Engineer: The target is heme oxygenase from Aureimonas.

Target sequence: MRDRLRTDTRDAHEALDASFSDMFADASGAQYRRFIAMNREAHEAIEPVLAGSPLGRPGAGGDHADRLDAAQRDAQALGIEPRPASPFPLPRPDIFEAFGIAYVLEGSRLGAKYMLRAINRDERLSGARWPTHYLEASSDARPFTRLLDRMAAEPASEDDMRRATAAADATFRYFRMLCGDDDERTTRA

Starting minibinder: SEREEEEIKQDEVIDVLLKFVEKYRMGPGKFPSSISFDYLFYEYVKNPDLTEEDLEDKLKEIFIR

Modelled complex:
Amino acid sequence: MRDRLRTDTRDAHEALDASFSDMFADASGAQYRRFIAMNREAHEAIEPVLAGSPLGRPGAGGDHADRLDAAQRDAQALGIEPRPASPFPLPRPDIFEAFGIAYVLEGSRLGAKYMLRAINRDERLSGARWPTHYLEASSDARPFTRLLDRMAAEPASEDDMRRATAAADATFRYFRMLCGDDDERTTRA
Amino acid sequence: SEREEEEIKQDEVIDVLLKFVEKYRMGPGKFPSSISFDYLFYEYVKNPDLTEEDLEDKLKEIFIR
Repeated sequence: MRDRLRTDTRDAHEALDASFSDMFADASGAQYRRFIAMNREAHEAIEPVLAGSPLGRPGAGGDHADRLDAAQRDAQALGIEPRPASPFPLPRPDIFEAFGIAYVLEGSRLGAKYMLRAINRDERLSGARWPTHYLEASSDARPFTRLLDRMAAEPASEDDMRRATAAADATFRYFRMLCGDDDERTTRA
Repeated sequence: SEREEEEIKQDEVIDVLLKFVEKYRMGPGKFPSSISFDYLFYEYVKNPDLTEEDLEDKLKEIFIR
């Protein structure tokens, strides 16, 4: 299952990461602000969906940091207006769909650790425009490792695999929608 | 502890990534997909005999092909 998800969602994942490819080149923090806004909305929409699913929220078991709370703190520091997250398109996932959703949400944890180190090593990336609570809360890959082990332990039919992949793709599209709504079409002209 | 050991391994993977980005002059905005980092960490946890060179070779397969 995990290798199928990695292979089948690679292009969607790379497209999302490309939206933030210049994040650290611009000390103004404009792309970082978009990154925090996107993740705050995504966690607000997705964490309850996973918590209500047969999978449960990854890291449920007591030793994880609260990523949504951390994103909300960073959004406040950045002056981002609080608003309700856009509806998530898969509100009642089955276990295999939940694997796909959680795969996307949890698969950013070492990326967060890399970003945190990049910010901490660069004196230009400091102060109120670069709050790091979300990256700090995300900088632990253990929930992803446990998710991959749980997925490996779950027997899956070909149809189960297709549903997991479709859910991961839908989740990447949701992230891209959150990230592109503000400016990509308006800056194109 | 197992928790502490995994944190050290995560730091080791990140150190390899930072060296890779610098070595190939990819720029700060051109890093691998974040999931590729988590897969490298997972593989390293499951096979601790992997060397820094092995990890770099895997990164080349992802980025340079």

Analyst: Every structure and binding outcome here is computed, and none is measured.

Engineer: What does R3Q+D11S+D38Y do to the starting design?

Analyst: It is predicted to impair binding. The binder loses charges at positions 3 and 11 in its first helix, and trades a small acid for a bulky ring at 38 in its second. Neither version can be placed reliably on the target, so contacts offer no explanation. The start remains the working design.

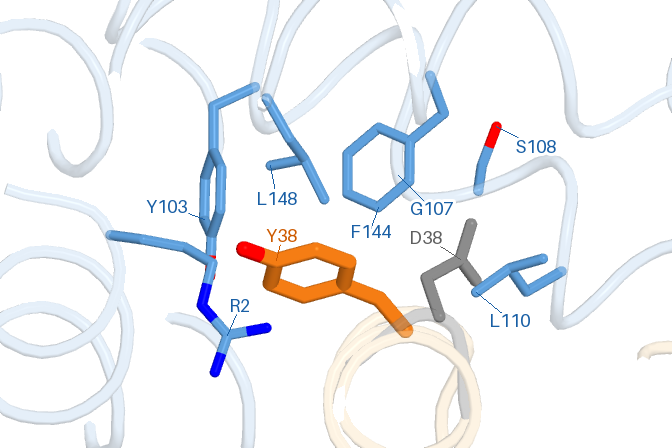
D38Y near target residues including Tyr103, Gly107 and Phe144, with the old side chain gray, the new one orange and the target's residues blue. Dashes in these pictures mark polar contacts in a single prediction; the text counts only contacts that most of the models share.

Engineer: How about L18F+Y42K?

Analyst: The predicted effect is negative, and the mutant is set aside. The binder's first helix gains an aromatic ring while its second gives one up for a positive charge. With the binding geometry still uncertain, neither substitution can be singled out.

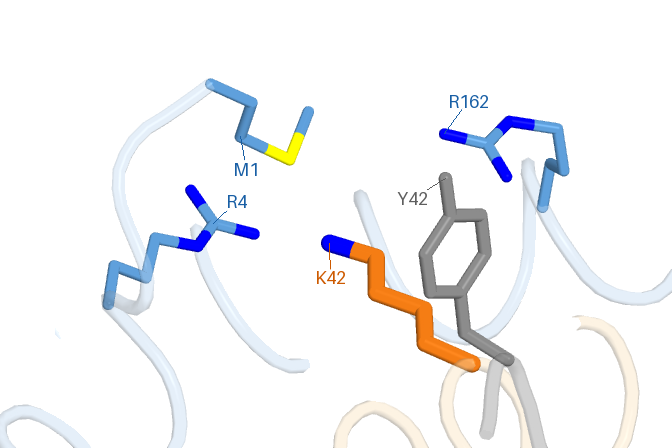
Y42K with target Met1, Arg4 and Arg162, the old binder laid onto the new pose.

Engineer: And D15L+F41Q?

Analyst: That pair is expected to reduce affinity, so we stay with the start. An acid in the binder's first helix turns hydrophobic, and a ring in the second becomes a polar amide. Again, there is no dependable complex to interpret.

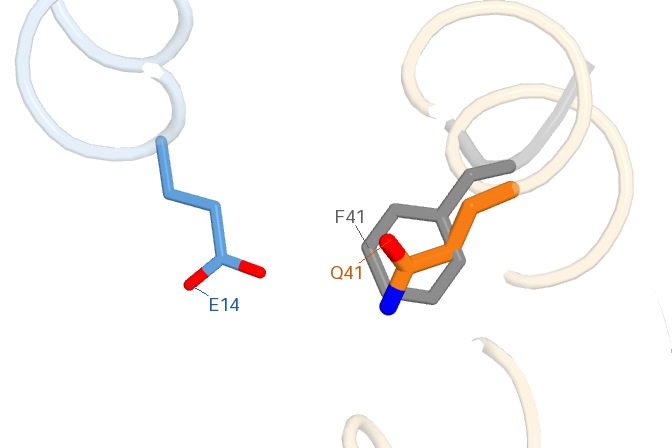
F41Q with target Glu14, the old binder superimposed on the new pose.

Engineer: What happens with Q10L+P32Y?

Analyst: Predicted binding is about the same. The mutant does take up a defined position: Leu10, in its first helix, rests against target Leu110, Lys113 and Ala141, while Tyr32, in its loop, meets target Phe20 and Met115. Those contacts bring no clear advantage, and neither substitution is kept.

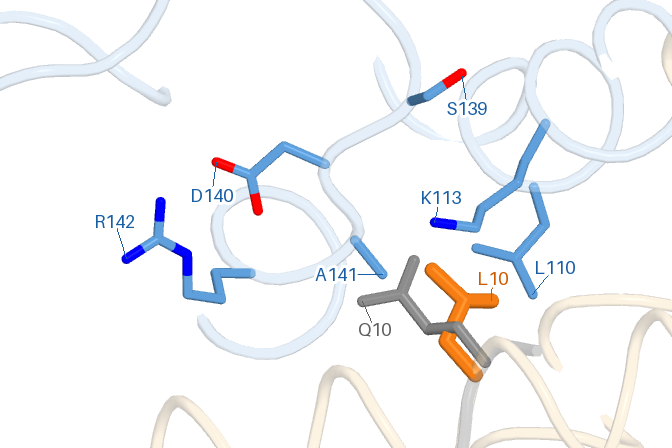
Q10L among target residues including Leu110, Lys113 and Ala141.

Engineer: What about F37L alone?

Analyst: It is predicted to improve binding. Where the start has no trustworthy placement, this mutant sets Leu37, in its second helix, against target Leu110. Leucine stays hydrophobic while taking less room, so it may fit that surface better than a ring. This becomes the working design.

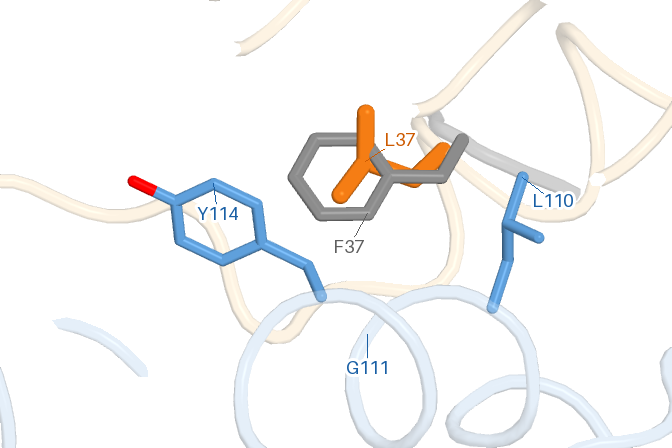
F37L beside target Leu110, Gly111 and Tyr114.

Engineer: Suppose we add R65D.

Analyst: The predicted effect is neutral. The binder's terminal Arg65 forms a salt bridge with target Glu14 but also lies near the positive target Arg10, whereas aspartate makes no lasting contact. Losing an attraction and a repulsion together may even out. Arginine stays.

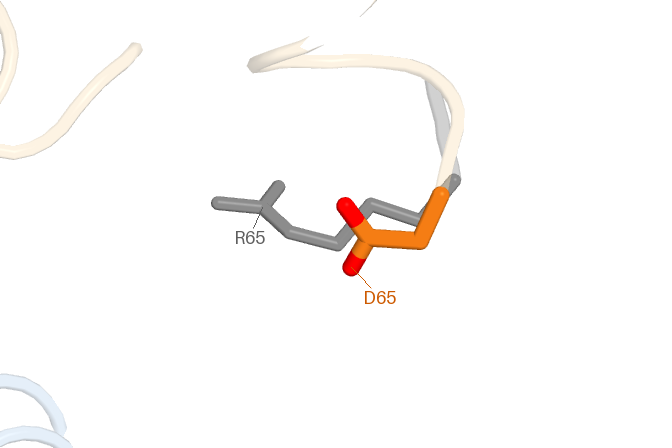
R65D, with the old binder laid onto the new pose and no target residue near enough to draw.

Engineer: How does G27N+Y39E fare?

Analyst: It is expected to enhance affinity greatly. In the binder's second helix, Tyr39 lies against target Arg6, Tyr103, Phe144 and Leu148. Glu39 gives up the leucine contact but forms salt bridges with target Arg2 and Arg6 and a hydrogen bond to Tyr103, which suggests that this basic patch suits an acid. In the binder's loop, Asn27 hydrogen-bonds to the backbone of target Ser21, where glycine had no stable partner.

Other contacts shift too: binder Phe41 reaches target Thr145, for example, and binder Tyr42 loses its hydrogen bond to target Arg2. The credit cannot be divided, and both substitutions carry forward.

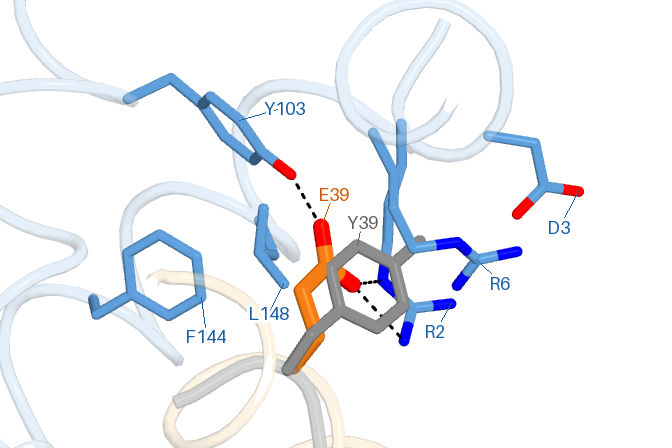
Y39E among target residues including Arg2, Arg6, Tyr103 and Phe144.

Engineer: What does L18E+F31V do?

Analyst: The predicted effect is positive, and both join the working design. Leu18, in the binder's first helix, touches target Tyr114 and Arg121. Glutamate keeps the tyrosine contact and adds salt bridges to target Arg117 and Arg121. In the binder's loop, Val31 meets target Tyr114 as phenylalanine did. The charge pairing is a plausible reason for the gain, though no mutant isolates it.

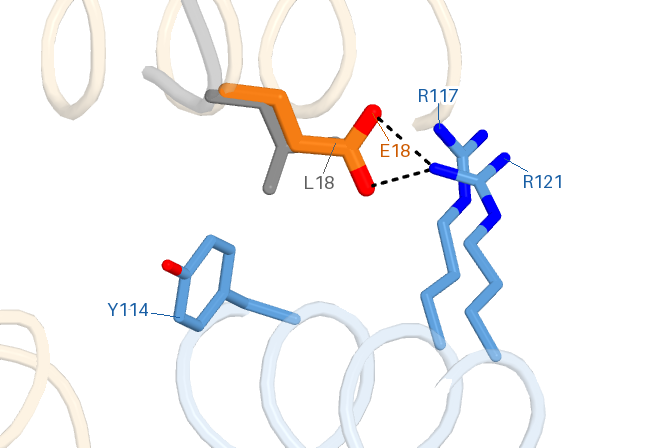
L18E with target Tyr114, Arg117 and Arg121.

Engineer: And R65F?

Analyst: Expected affinity hardly moves. Like aspartate, phenylalanine at the binder's tip loses both the bridge to target Glu14 and the proximity to target Arg10, and finds no steady partner. Binder Glu39 also loses its bridge to target Arg2, without an evident net cost. The substitution is dropped.

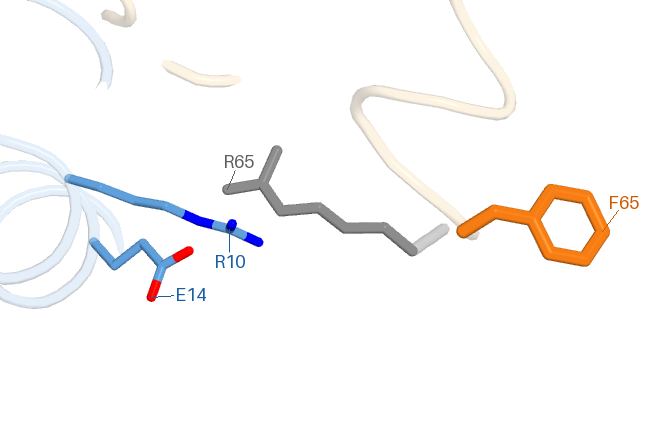
R65F with target Arg10 and Glu14.

Engineer: How does Y42W compare?

Analyst: Predicted binding is essentially unchanged. Both rings reach from the binder's second helix to target Arg2, Thr145 and Leu148, and both hydrogen-bond to target Asp149, although tryptophan no longer packs against it. Either aromatic donor seems to serve. The working design retains tyrosine.

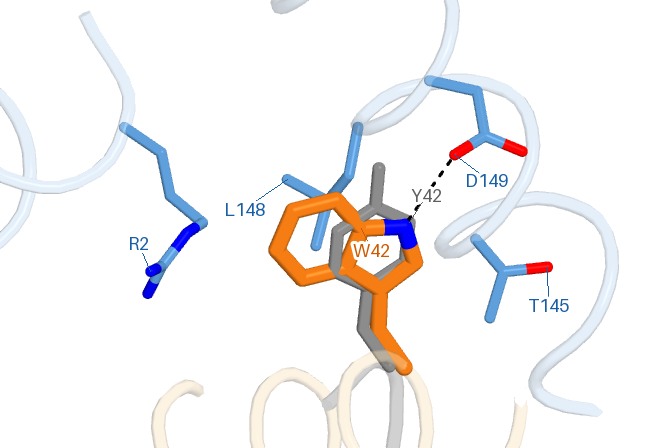
Y42W with target Arg2, Thr145, Leu148 and Asp149.

Engineer: What about D11E+D38S?

Analyst: This mutant is predicted to impair binding and is not kept. Binder Glu11 preserves aspartate's salt bridges to target Lys113 and Arg117. Binder Asp38 nestles against target Phe144 and the stretch from Gly107 to Leu110, hydrogen-bonding to the backbone of Arg109 and Leu110. Serine bonds to the backbone of target Gly107 and Leu110 but packs only against Gly107 and Phe144. That looser fit may be the cost, though binder Gln10 and Val21 also lose packing contacts.

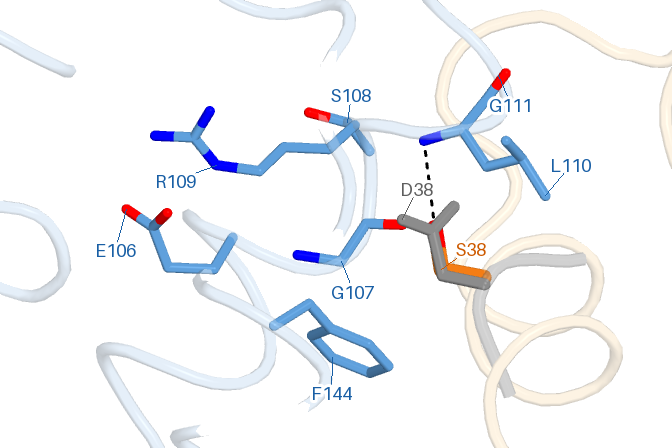
D38S beside target Glu106 through Gly111 and Phe144.

Engineer: What comes of V21L+D38I+Y42L?

Analyst: The predicted effect is strongly negative. Leu21, in the binder's first helix, touches target Tyr114 just as valine does. But binder Ile38 cannot make aspartate's hydrogen bonds to the target backbone, and binder Leu42 loses target Arg2 and the bond to Asp149. Stripping these polar groups probably matters, though their shares are unknown. The working design stands.

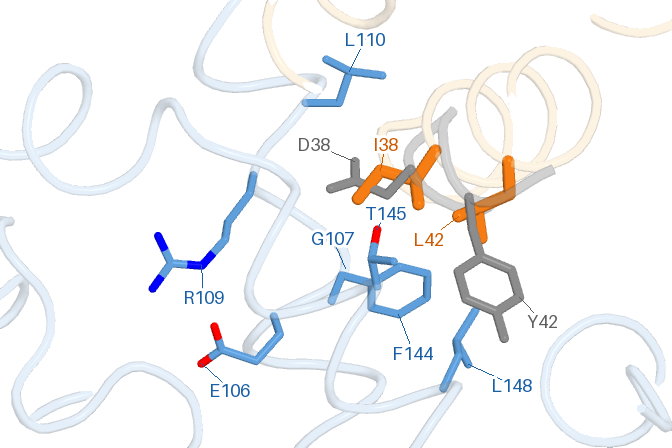
D38I+Y42L among target residues including Gly107, Leu110, Phe144, Thr145 and Leu148.

Engineer: And R3E+S33I+D38S?

Analyst: No clear change in affinity is expected. Binder Ser38 shows the same reduced packing as before. Meanwhile, binder Glu3 replaces a like-charge encounter with target Arg142 by a backbone hydrogen bond. In the binder's loop, Ile33 keeps serine's backbone bond to target His13 and adds packing against His13, Leu16, Phe20 and Phe35. These gains may offset a cost at position 38. None of the substitutions is retained.

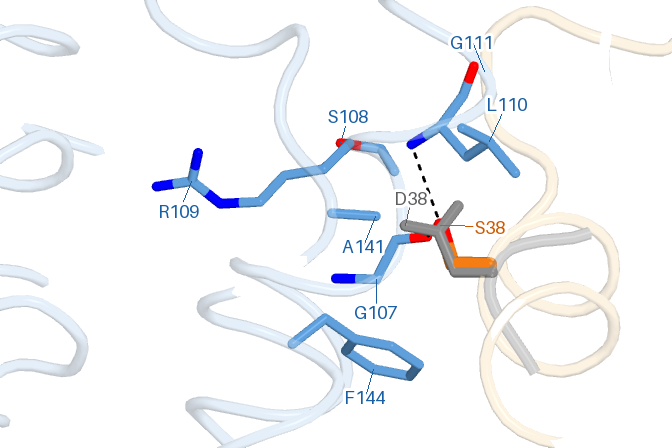
D38S with target Gly107 through Gly111, Ala141 and Phe144.

Engineer: How about K30Y+D38W?

Analyst: It is expected to reduce affinity sharply, so it is left behind. In the binder's loop, Lys30 only grazes target Asp17, and tyrosine rests on target Ala18 instead. Binder Trp38 packs broadly and bonds to the backbone of target Gly107, but loses the backbone bonds to Arg109 and Leu110. Binder Ile35 also parts from target Phe144. A large ring appears to be a poor replacement for the compact acid, although it is not changed alone.

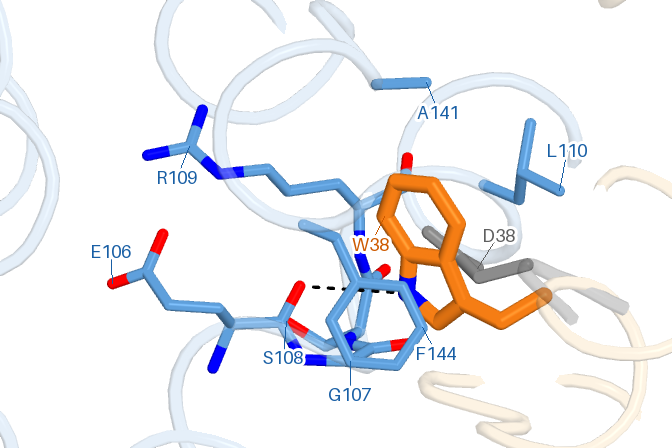
D38W with target Glu106 through Leu110, Ala141 and Phe144.

Engineer: What does I14V+E43Y+R65D give?

Analyst: It is predicted to improve binding, and it becomes the working design. The direct contacts do not explain why. Val14, in the binder's first helix, keeps target Lys113, Tyr114 and Arg117 but loses Leu110. Tyr43, in the second, gives up glutamate's salt bridge to target Arg2, and neither it nor binder Asp65 holds on to the target. R65D alone was neutral earlier.

The benefit may be indirect, since the binder's loop gains packing: Val31 on target Gly111, Pro32 on target Phe35 and Ser33 on target Leu16.

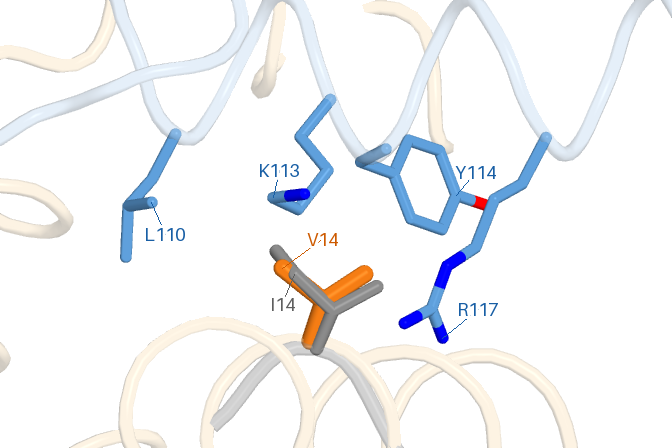
I14V with target Leu110, Lys113, Tyr114 and Arg117.

Engineer: Which design ranks best overall?

Analyst: The one carrying I14V+L18E+G27N+F31V+F37L+Y39E+E43Y+R65D. It is predicted to bind far better than the start, with a confidently modelled interface.

Its sequence: SEREEEEIKQDEVVDVLEKFVEKYRMNPGKVPSSISLDELFYYYVKNPDLTEEDLEDKLKEIFID

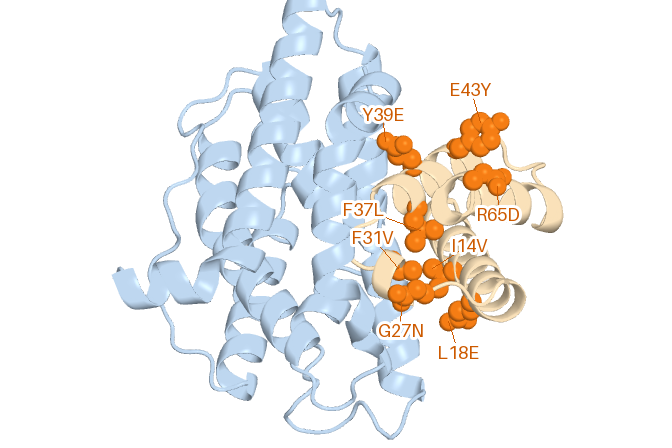
The whole final complex, with the target pale blue, the binder pale orange and side chains that differ from the start as orange spheres.

Engineer: What does this target want from a binder?

Analyst: The predictions favor acids facing its basic patches: binder Asp11, Asp15 and Glu18 along target Lys113, Arg117 and Arg121, and binder Glu39 at target Arg2 and Arg6. They also favor hydrophobic packing, with binder Leu37 and Phe41 on target Leu110, binder Val14 and Val31 on target Tyr114, and binder Ile35 against target Tyr103 and Phe144.

For hydrogen bonds, the favored binder has Asn27 and a compact Asp38 reaching the target backbone, plus tyrosine or tryptophan at 42 for target Asp149. Binder position 65 seems to matter little. The predictions argue against phenylalanine at 37, bulky or hydrophobic residues at 38, and losing the aromatic donor at 42, though the last two cautions rest on mutants with several substitutions.